# Reshaping a minibinder against methylated-DNA--protein-cysteine methyltransferase

The binder covered a mostly helical patch of methylated-DNA--protein-cysteine methyltransferase from Lamiinae. On this surface, two helices began with exposed backbone groups, near a phenylalanine, two alanines and several positively charged side chains.

Target sequence: MLKCAISKLTHEEYKKLRNFQVTYGVADSKFGKCCMALHGPQICFASFVNDAPSESVALQELKAQFPKASFTEDNTLIQAKAEVIFDDSLSREVEVLLKGTSFQIKVWEELVNLPRGSTCSYEDVAKALGNSKAVRAVANSVAKNKVAYLVPCHRVIKKGGGLGKYRSGPERKLRILKDEKALPFAKP

Starting minibinder, 67 residues: QNPFKNFSKEELLAAIRLIRRARRKATDGKVKKLLKKLRDDVIEVADRRADDKDDDEFLDKIFSGKD

Backbone model:
């Protein structure tokens, strides 16, 4: 069982912080390479890296997400963290820091409540947020998720079963859904 | 037809702020229902623009407003 403890940070709140420290690295996982970053104990960035995005693009995105932060590379620490996160035999809780607009954070929090092995539609998320007309805005926010896997945007699909967008491509989304035994509800 | 379909971003923000203010003051159920419909109409027009990369602040103001 993987449980996420969520902390939230708006862009305005971030601008008020000084000496923000980020440790990052690249780890292997059962779904491929993953670039991850920590602020103290909190995972604040995770992106699967292969052809899209590349490691260098993911690092650029990390630095853009946390302007003026201090960055330290530590692949050993990041690999150890990833091994806990991706080991489904462990009962574990991880701390996650979500940084974005207020609306984006609400969308990502709603996703964290999606159980492993389940999917829902973008329309379901919009309705849960009280903005049933905001389906494209929800889809945009889902696509802008900065903490892959832990914020389970792979569990959100189009009504009717199409995969929708996924940052690391539809093939990785299918691999994760298959591992979660949710594949019968998704269309390639 | 949506009455806000040709509103600019600034006009959409002005409209939803007015609608939210009116909703907070309304006590009549019929008035509240009409104002909810108008709010939903603004949201629908704003949502059509949600794929624009540079509009995150605008969309946040539209979708995150408290009323």
């Amino acid at each position: 069982m993987l449980k996420c403890a969520i902390s939230k940070l708006t862009h305005e709140e971030y601008k008020k912080l000084r000496n923000f420290q980020v440790t990052y690295g690249v780890a292997d996982s059962k779904f491929g390479k993953c670039c991850m970053a920590l602020h103290g104990p909190q995972i604040c960035f995770a992106s699967f890296v292969n052809d899209a995005p590349s490691e260098s693009v993911a690092l650029q995105e990390l630095k853009a997400q946390f302007p003026k932060a201090s960055f330290t590379e530590d692949n050993t620490l990041i690999q150890a963290k990833a091994e806990v996160i991706f080991d489904d035999s462990l009962s574990r809780e991880v701390e996650v820091l979500l940084k974005g607009t207020s609306f984006q954070i609400k969308v990502w929090e709603e996703l964290v409540n999606l159980p492993r092995g389940s999917t829902c539609s973008y329309e379901d998320v919009a309705k849960a947020l009280g903005n049933s007309k905001a389906v494209r805005a929800v889809a945009n926010s889902v696509a802008k998720n900065k903490v892959a896997y832990l914020v389970p945007c792979h569990r959100v699909i189009k009504k009717g079963g199409g995969l929708g967008k996924y940052r690391s491509g539809p093939e990785r989304k299918l691999r994760i859904l298959k591992d979660e035994k949710a594949l019968p509800f998704a269309k390639p | 037809q949506n009455p806000f379909k040709n509103f600019s971003k600034e006009e959409l923000l002005a409209a939803i702020r007015l609608i939210r203010r009116a909703r907070r003051k309304a006590t009549d159920g019929k008035v509240k229902k009409l104002l909810k419909k108008l709010r939903d109409d603004v949201i629908e027009v704003a949502d059509r623009r949600a794929d624009d990369k540079d509009d995150d602040e605008f969309l946040d103001k539209i979708f995150s407003g408290k009323d």

Binder helix 2 lay against target residues K133 to N140, while helix 3 covered target T101 to Q104 and reached across to target A134, A137 and K144. All structures, and all judgments of whether binding rose, fell or held, were computed rather than measured.

Each design was made from, and compared with, the best one so far, called the parent sequence. Residues belong to the binder unless marked as the target's.

## 1. E44→D + D60→L + F63→L

Binding by the E44→D + D60→L + F63→L variant was predicted to trail far behind that of the parent sequence. No reliable pose emerged. D60 had hydrogen-bonded to the backbone of target S102 and F103, which a leucine side chain cannot do. That was a plausible cause, although the other two substitutions could have contributed.

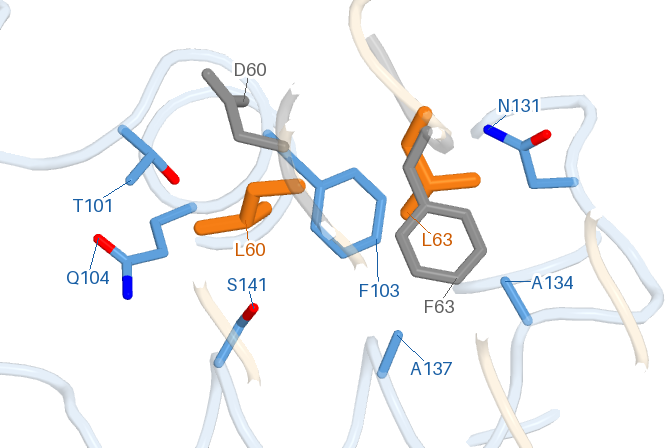
F63→L and D60→L laid onto the parent's pose near target T101, F103, A134 and A137, with old side chains gray, new ones orange and target residues blue. Dashes in these pictures mark polar contacts in a single prediction; a bond that most other predictions lack is treated as absent in the text.

## 2. D47→E + A50→Q + E57→L

D47→E + A50→Q + E57→L was predicted to be highly detrimental to binding relative to the parent sequence. The binder could not be placed with confidence. D47 had hydrogen-bonded to the backbone of target V135, R136 and A137, at the start of a helix. Glutamate kept the charge but may have been too long for that geometry, and glutamine may have crowded the spot where A50 had rested.

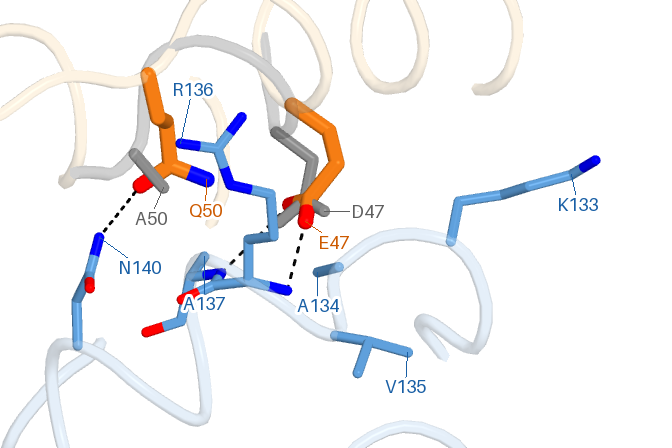
D47→E and A50→Q beside target V135, R136, A137 and N140.

## 3. R48→K + A50→V

The modeled complex suggested that R48→K + A50→V greatly tightened binding, and this design became the parent sequence. A50 had rested against target R136 and A137. V50 also packed against target N140, and its backbone hydrogen bond moved from that residue to target R136. K48 only grazed target R136, to which R48 had made a backbone hydrogen bond.

Elsewhere, S64 traded its hydrogen bond with target F103 for packing. Valine's two extra methyl groups plausibly filled spare room, but neither substitution was tested alone.

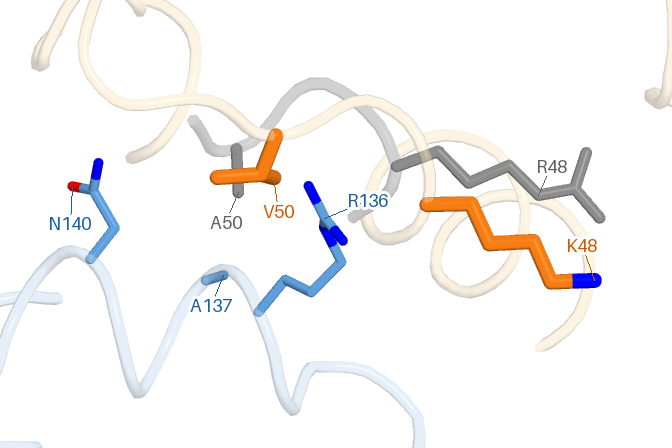
A50→V and R48→K beside target R136, A137 and N140.

## 4. I43→S + D56→Y

Computed binding by the I43→S + D56→Y variant fell far below that of the parent sequence. S43 gained a hydrogen bond to target N131 but lost isoleucine's packing against target A134. Y56 replaced the salt bridge to target K144 with a hydrogen bond and lost the bond to target Q104. The smaller nonpolar surface at 43 or the bulky ring at 56 could explain the decline.

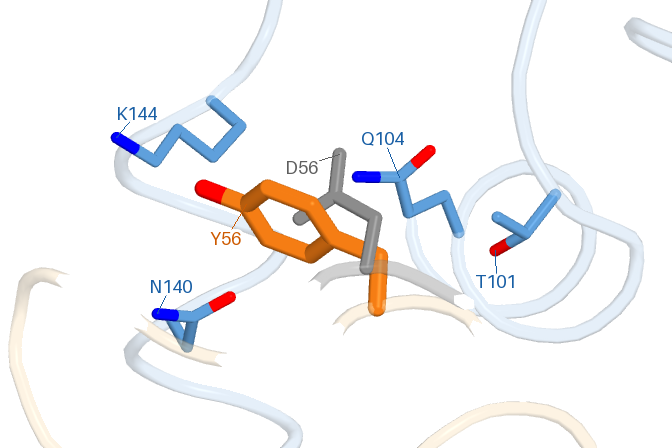
D56→Y among target T101, Q104, N140 and K144.

## 5. D60→L + S64→E

D60→L + S64→E was expected to harm binding severely compared with the parent sequence. No dependable pose was found. Leucine again removed the carboxylate that had bonded to the backbone of target S102 and F103, which strengthened the suspicion that D60 mattered. Glutamate also put a longer, charged chain where S64 had nestled against target F103.

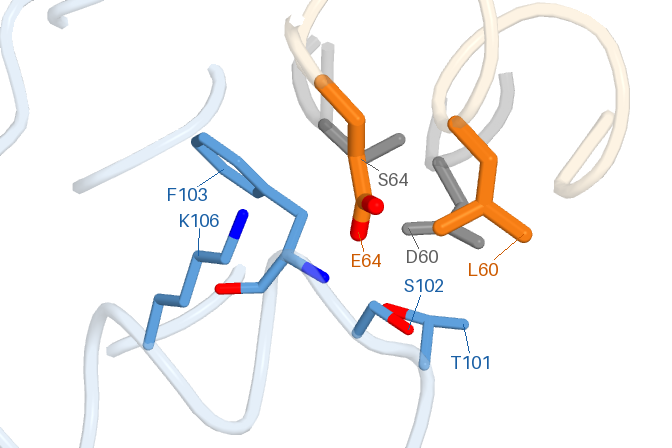
D60→L and S64→E near target T101, S102, F103 and K106.

## 6. D52→Y + F63→W

Modeling suggested that D52→Y + F63→W greatly loosened binding versus the parent sequence. The binder's placement became uncertain. Tyrosine could not keep D52's salt bridge to target K165, and tryptophan may have been too large for F63's seat on target F103, A134 and A137.

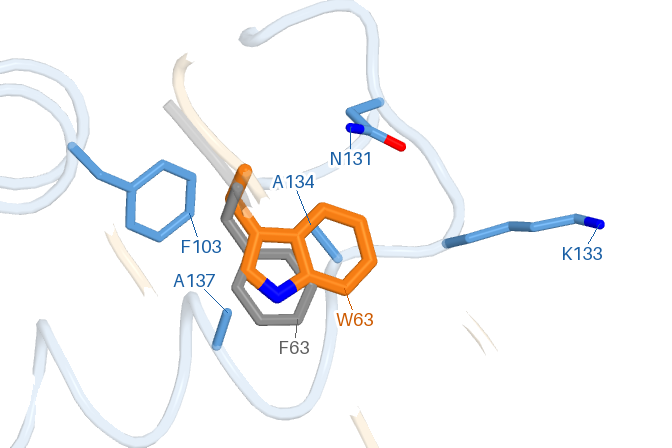
F63→W beside target F103, N131, A134 and A137.

## 7. E44→Q + L59→M + F63→L

Predicted binding by the E44→Q + L59→M + F63→L variant resembled that of the parent sequence, which was retained. Positions 44 and 59 only brushed the target before and after. L63 kept contact with target F103 and A134, lost target A137, and exchanged a backbone hydrogen bond to target N131 for packing. New hydrogen bonds from R39 to target G130 and N131, and D40's contact with target K133, may have offset the losses.

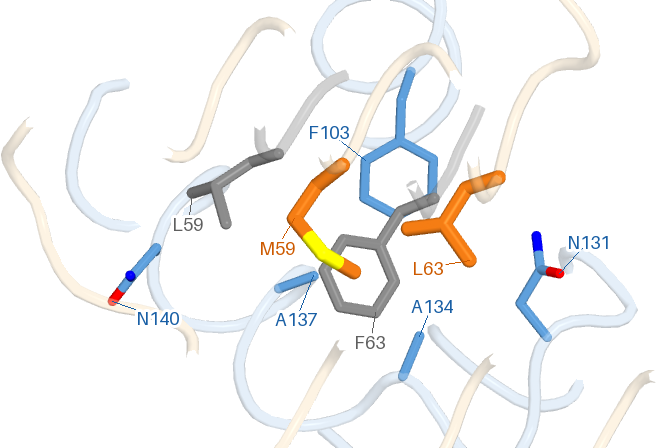
F63→L and L59→M near target F103, N131, A137 and N140.

## 8. E44→Q + F63→L

E44→Q + F63→L was computed to be about neutral for binding, so the parent sequence stayed. L63 sat as in design 7, and the similar outcome implied that M59 had made little difference there. D54 gained a salt bridge to target K144, while D51 lost its backbone hydrogen bond to target N140. Contacts could thus rearrange without a net benefit.

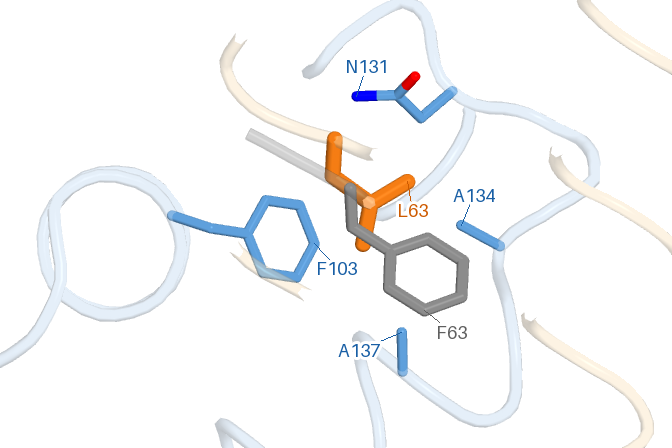
F63→L among target F103, N131, A134 and A137.

## 9. L59→M + F63→L + K66→E

The modeled complex suggested that L59→M + F63→L + K66→E left binding essentially unchanged, and the parent sequence was kept. M59 and L63 repeated their earlier contacts. Position 66, in a loop, had no lasting contact as either lysine or glutamate, which may be why reversing its charge had no evident effect.

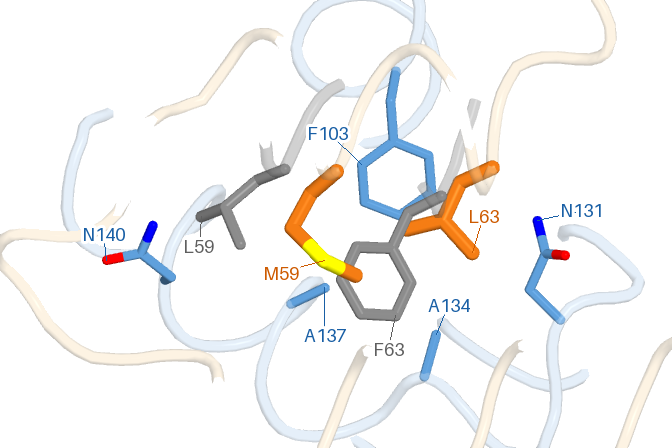
F63→L and L59→M beside target F103, A134, A137 and N140.

## 10. I43→V + D47→I

Binding by the I43→V + D47→I variant was predicted to be far weaker than that of the parent sequence. It yielded no trustworthy pose. Isoleucine could not reproduce D47's side-chain hydrogen bonds to target V135, R136 and A137, and covering backbone amides without giving them a partner is generally costly. Valine also trimmed the side chain that had touched target K133 and A134.

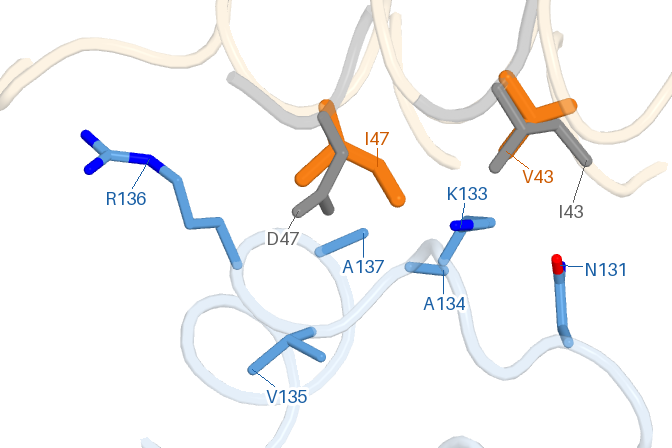
D47→I and I43→V laid onto the parent's pose near target K133 to A137.

## 11. E44→Q + F63→Y

E44→Q + F63→Y was predicted to be detrimental to binding relative to the parent sequence. Y63 kept phenylalanine's contacts, and D51's lost bond to target N140 had also vanished in neutral designs, so the contacts did not explain the result. Design 8 differed only in having leucine at 63, which pointed to tyrosine. Perhaps its hydroxyl was poorly accommodated in this largely nonpolar spot.

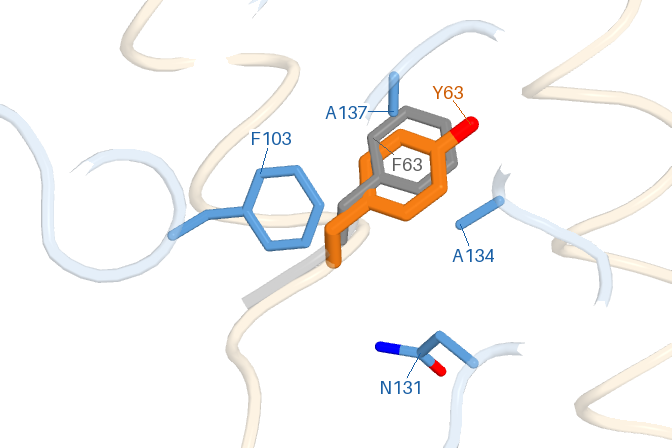
F63→Y beside target F103, N131, A134 and A137.

## 12. E44→L + D47→L

Modeling indicated that E44→L + D47→L sharply loosened binding versus the parent sequence. No convincing arrangement was obtained. E44 had scarcely reached target K133, so the loss of D47's hydrogen bonds seemed the likelier cause. Three replacements for D47 had now fared badly, though always alongside other substitutions.

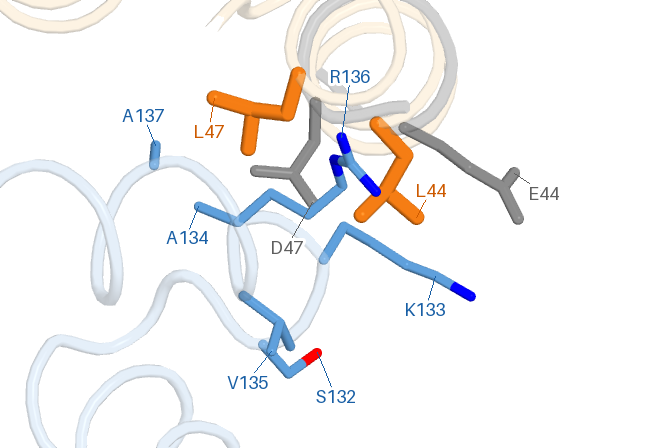
D47→L and E44→L laid onto the parent's pose near target S132 to A137.

## 13. D56→E + L59→I

Modeled binding by the D56→E + L59→I variant trailed that of the parent sequence. E56 kept the hydrogen bond to target Q104 and leaned against target T101 and Q104, but lost the salt bridge to target K144. I59 pressed against target F103 and N140, where leucine had only skimmed the latter. The extra contact may have reflected crowding by the longer acid or the β-branched isoleucine.

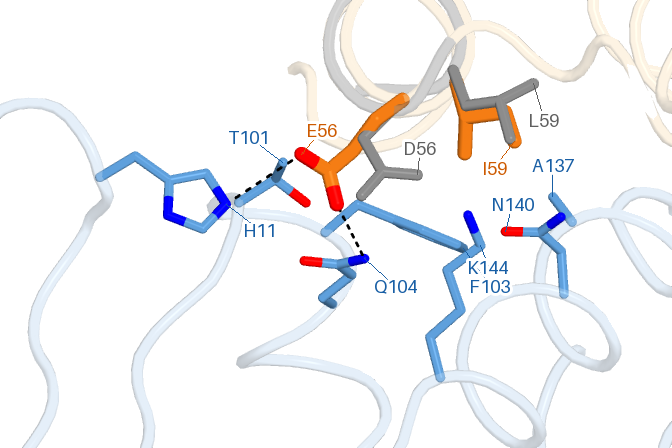
D56→E and L59→I near target T101, F103, Q104, N140 and K144.

## 14. D51→E + D56→P + K66→R

D51→E + D56→P + K66→R was expected to be neutral for binding, and the parent sequence remained. E51 preserved the backbone hydrogen bond to target N140, and R66 found no steady partner. P56 gave up both the hydrogen bond to target Q104 and the salt bridge to target K144. Those interactions therefore appeared dispensable, although D52's new backbone hydrogen bond to target K144 may have compensated.

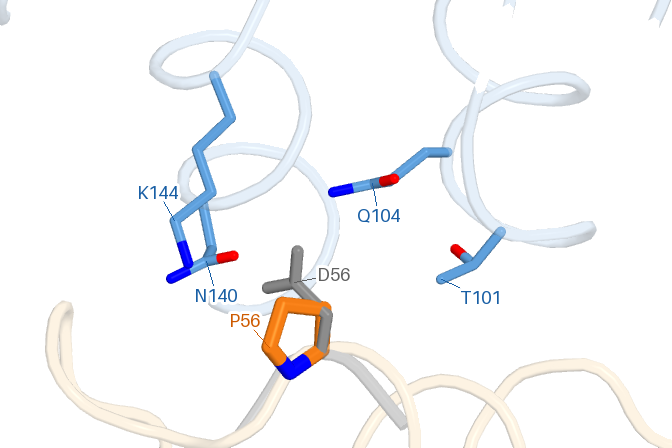
D56→P among target T101, Q104, N140 and K144.

## 15. E44→Q + F63→L + K66→E

The modeled complex suggested that E44→Q + F63→L + K66→E did not appreciably change binding, so the parent sequence was kept. L63 again lay against target F103, N131 and A134, and R39 and D40 again gained contacts. Q44 and E66 stayed peripheral, consistent with their apparent tolerance in earlier designs.

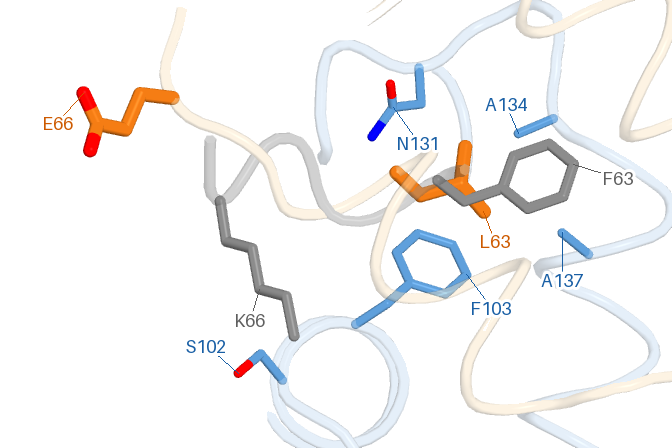
F63→L and K66→E with target S102, F103, N131 and A134.

## 16. R39→T + V50→W + D60→T

Computed binding by the R39→T + V50→W + D60→T variant lagged far behind that of the parent sequence. Its pose was unresolved. R39 had only grazed target N131, making the other positions stronger suspects. Tryptophan probably overfilled valine's space against target R136, A137 and N140, while threonine lacked D60's charge and reach toward the target backbone.

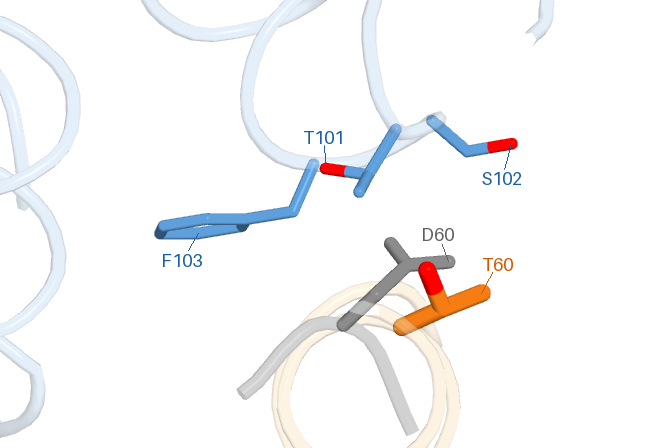
D60→T beside target T101, S102 and F103.

## 17. K53→E + L59→M + F63→L

K53→E + L59→M + F63→L was predicted to benefit binding, and this design became the parent sequence. M59 and L63 made their familiar contacts. R39 bonded to the backbone of target G130, D40 touched target K133, and D54 formed a salt bridge with target K144.

All these contacts had appeared in neutral designs, so they did not explain the gain. Design 9 differed only at 53 and 66, which hinted at K53→E without isolating it. Position 53 made no steady contact, but a negative charge there may have suited the target's basic surface from a distance.

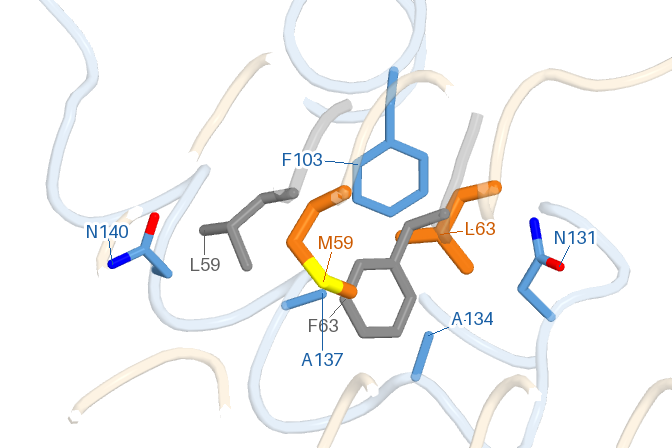
F63→L and L59→M among target F103, N131, A134, A137 and N140.

## 18. E44→D + L63→F

The modeled complex suggested that E44→D + L63→F loosened binding versus the new parent sequence. F63 regained its contact with target A137 and its backbone hydrogen bond to target N131, but R39 lost its bond to target G130, and S64 its bond to target F103. Leucine may have fitted this background better, although a cost from D44, still only brushing target K133, could not be excluded.

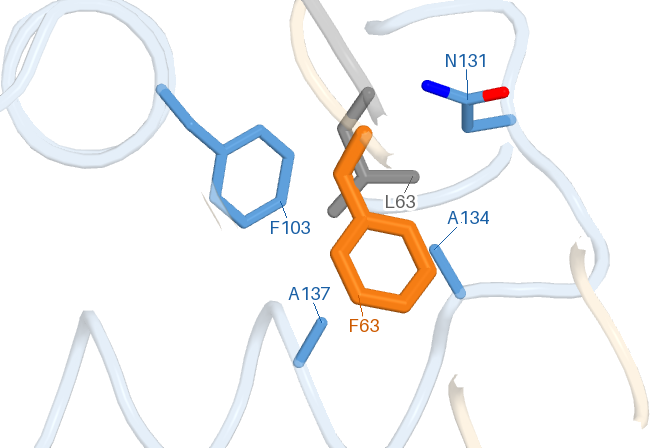
L63→F beside target F103, N131, A134 and A137.

## What the target wants from a binder

Design 17 was the best overall, with predicted binding far better than at the start. It carried R48→K + A50→V + K53→E + L59→M + F63→L.

Final sequence: QNPFKNFSKEELLAAIRLIRRARRKATDGKVKKLLKKLRDDVIEVADKRVDDEDDDEFMDKILSGKD

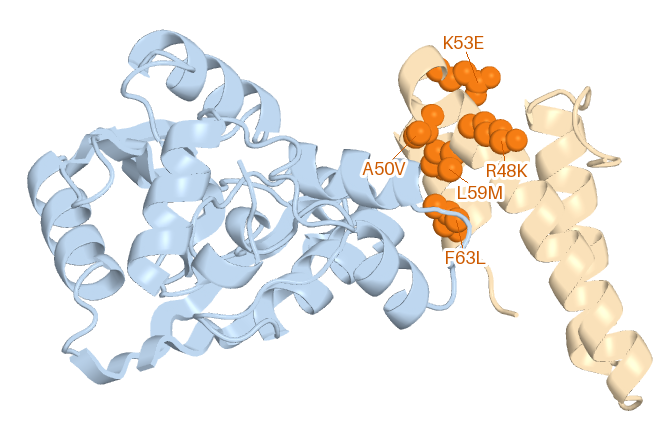
The whole final complex, with the target pale blue, the binder pale orange and side chains that differ from the start as orange spheres.

The predictions favored aspartates at binder positions 47 and 60, each gripping the backbone at the start of a target helix (V135 to A137, and S102 to F103). Around them, they favored moderately sized nonpolar side chains: I43 against target K133 and A134, V50 against target R136, A137 and N140, and leucine or phenylalanine at 63 against target F103 and A134. Glutamate at 53 may have helped, while Q44, E51, P56 and either charge at 66 were tolerated.

Because substitutions were always combined, these preferences were inferences. The predictions argued against replacing either anchoring aspartate, shrinking I43, placing bulky residues at 50, or enlarging position 63 to tyrosine or tryptophan.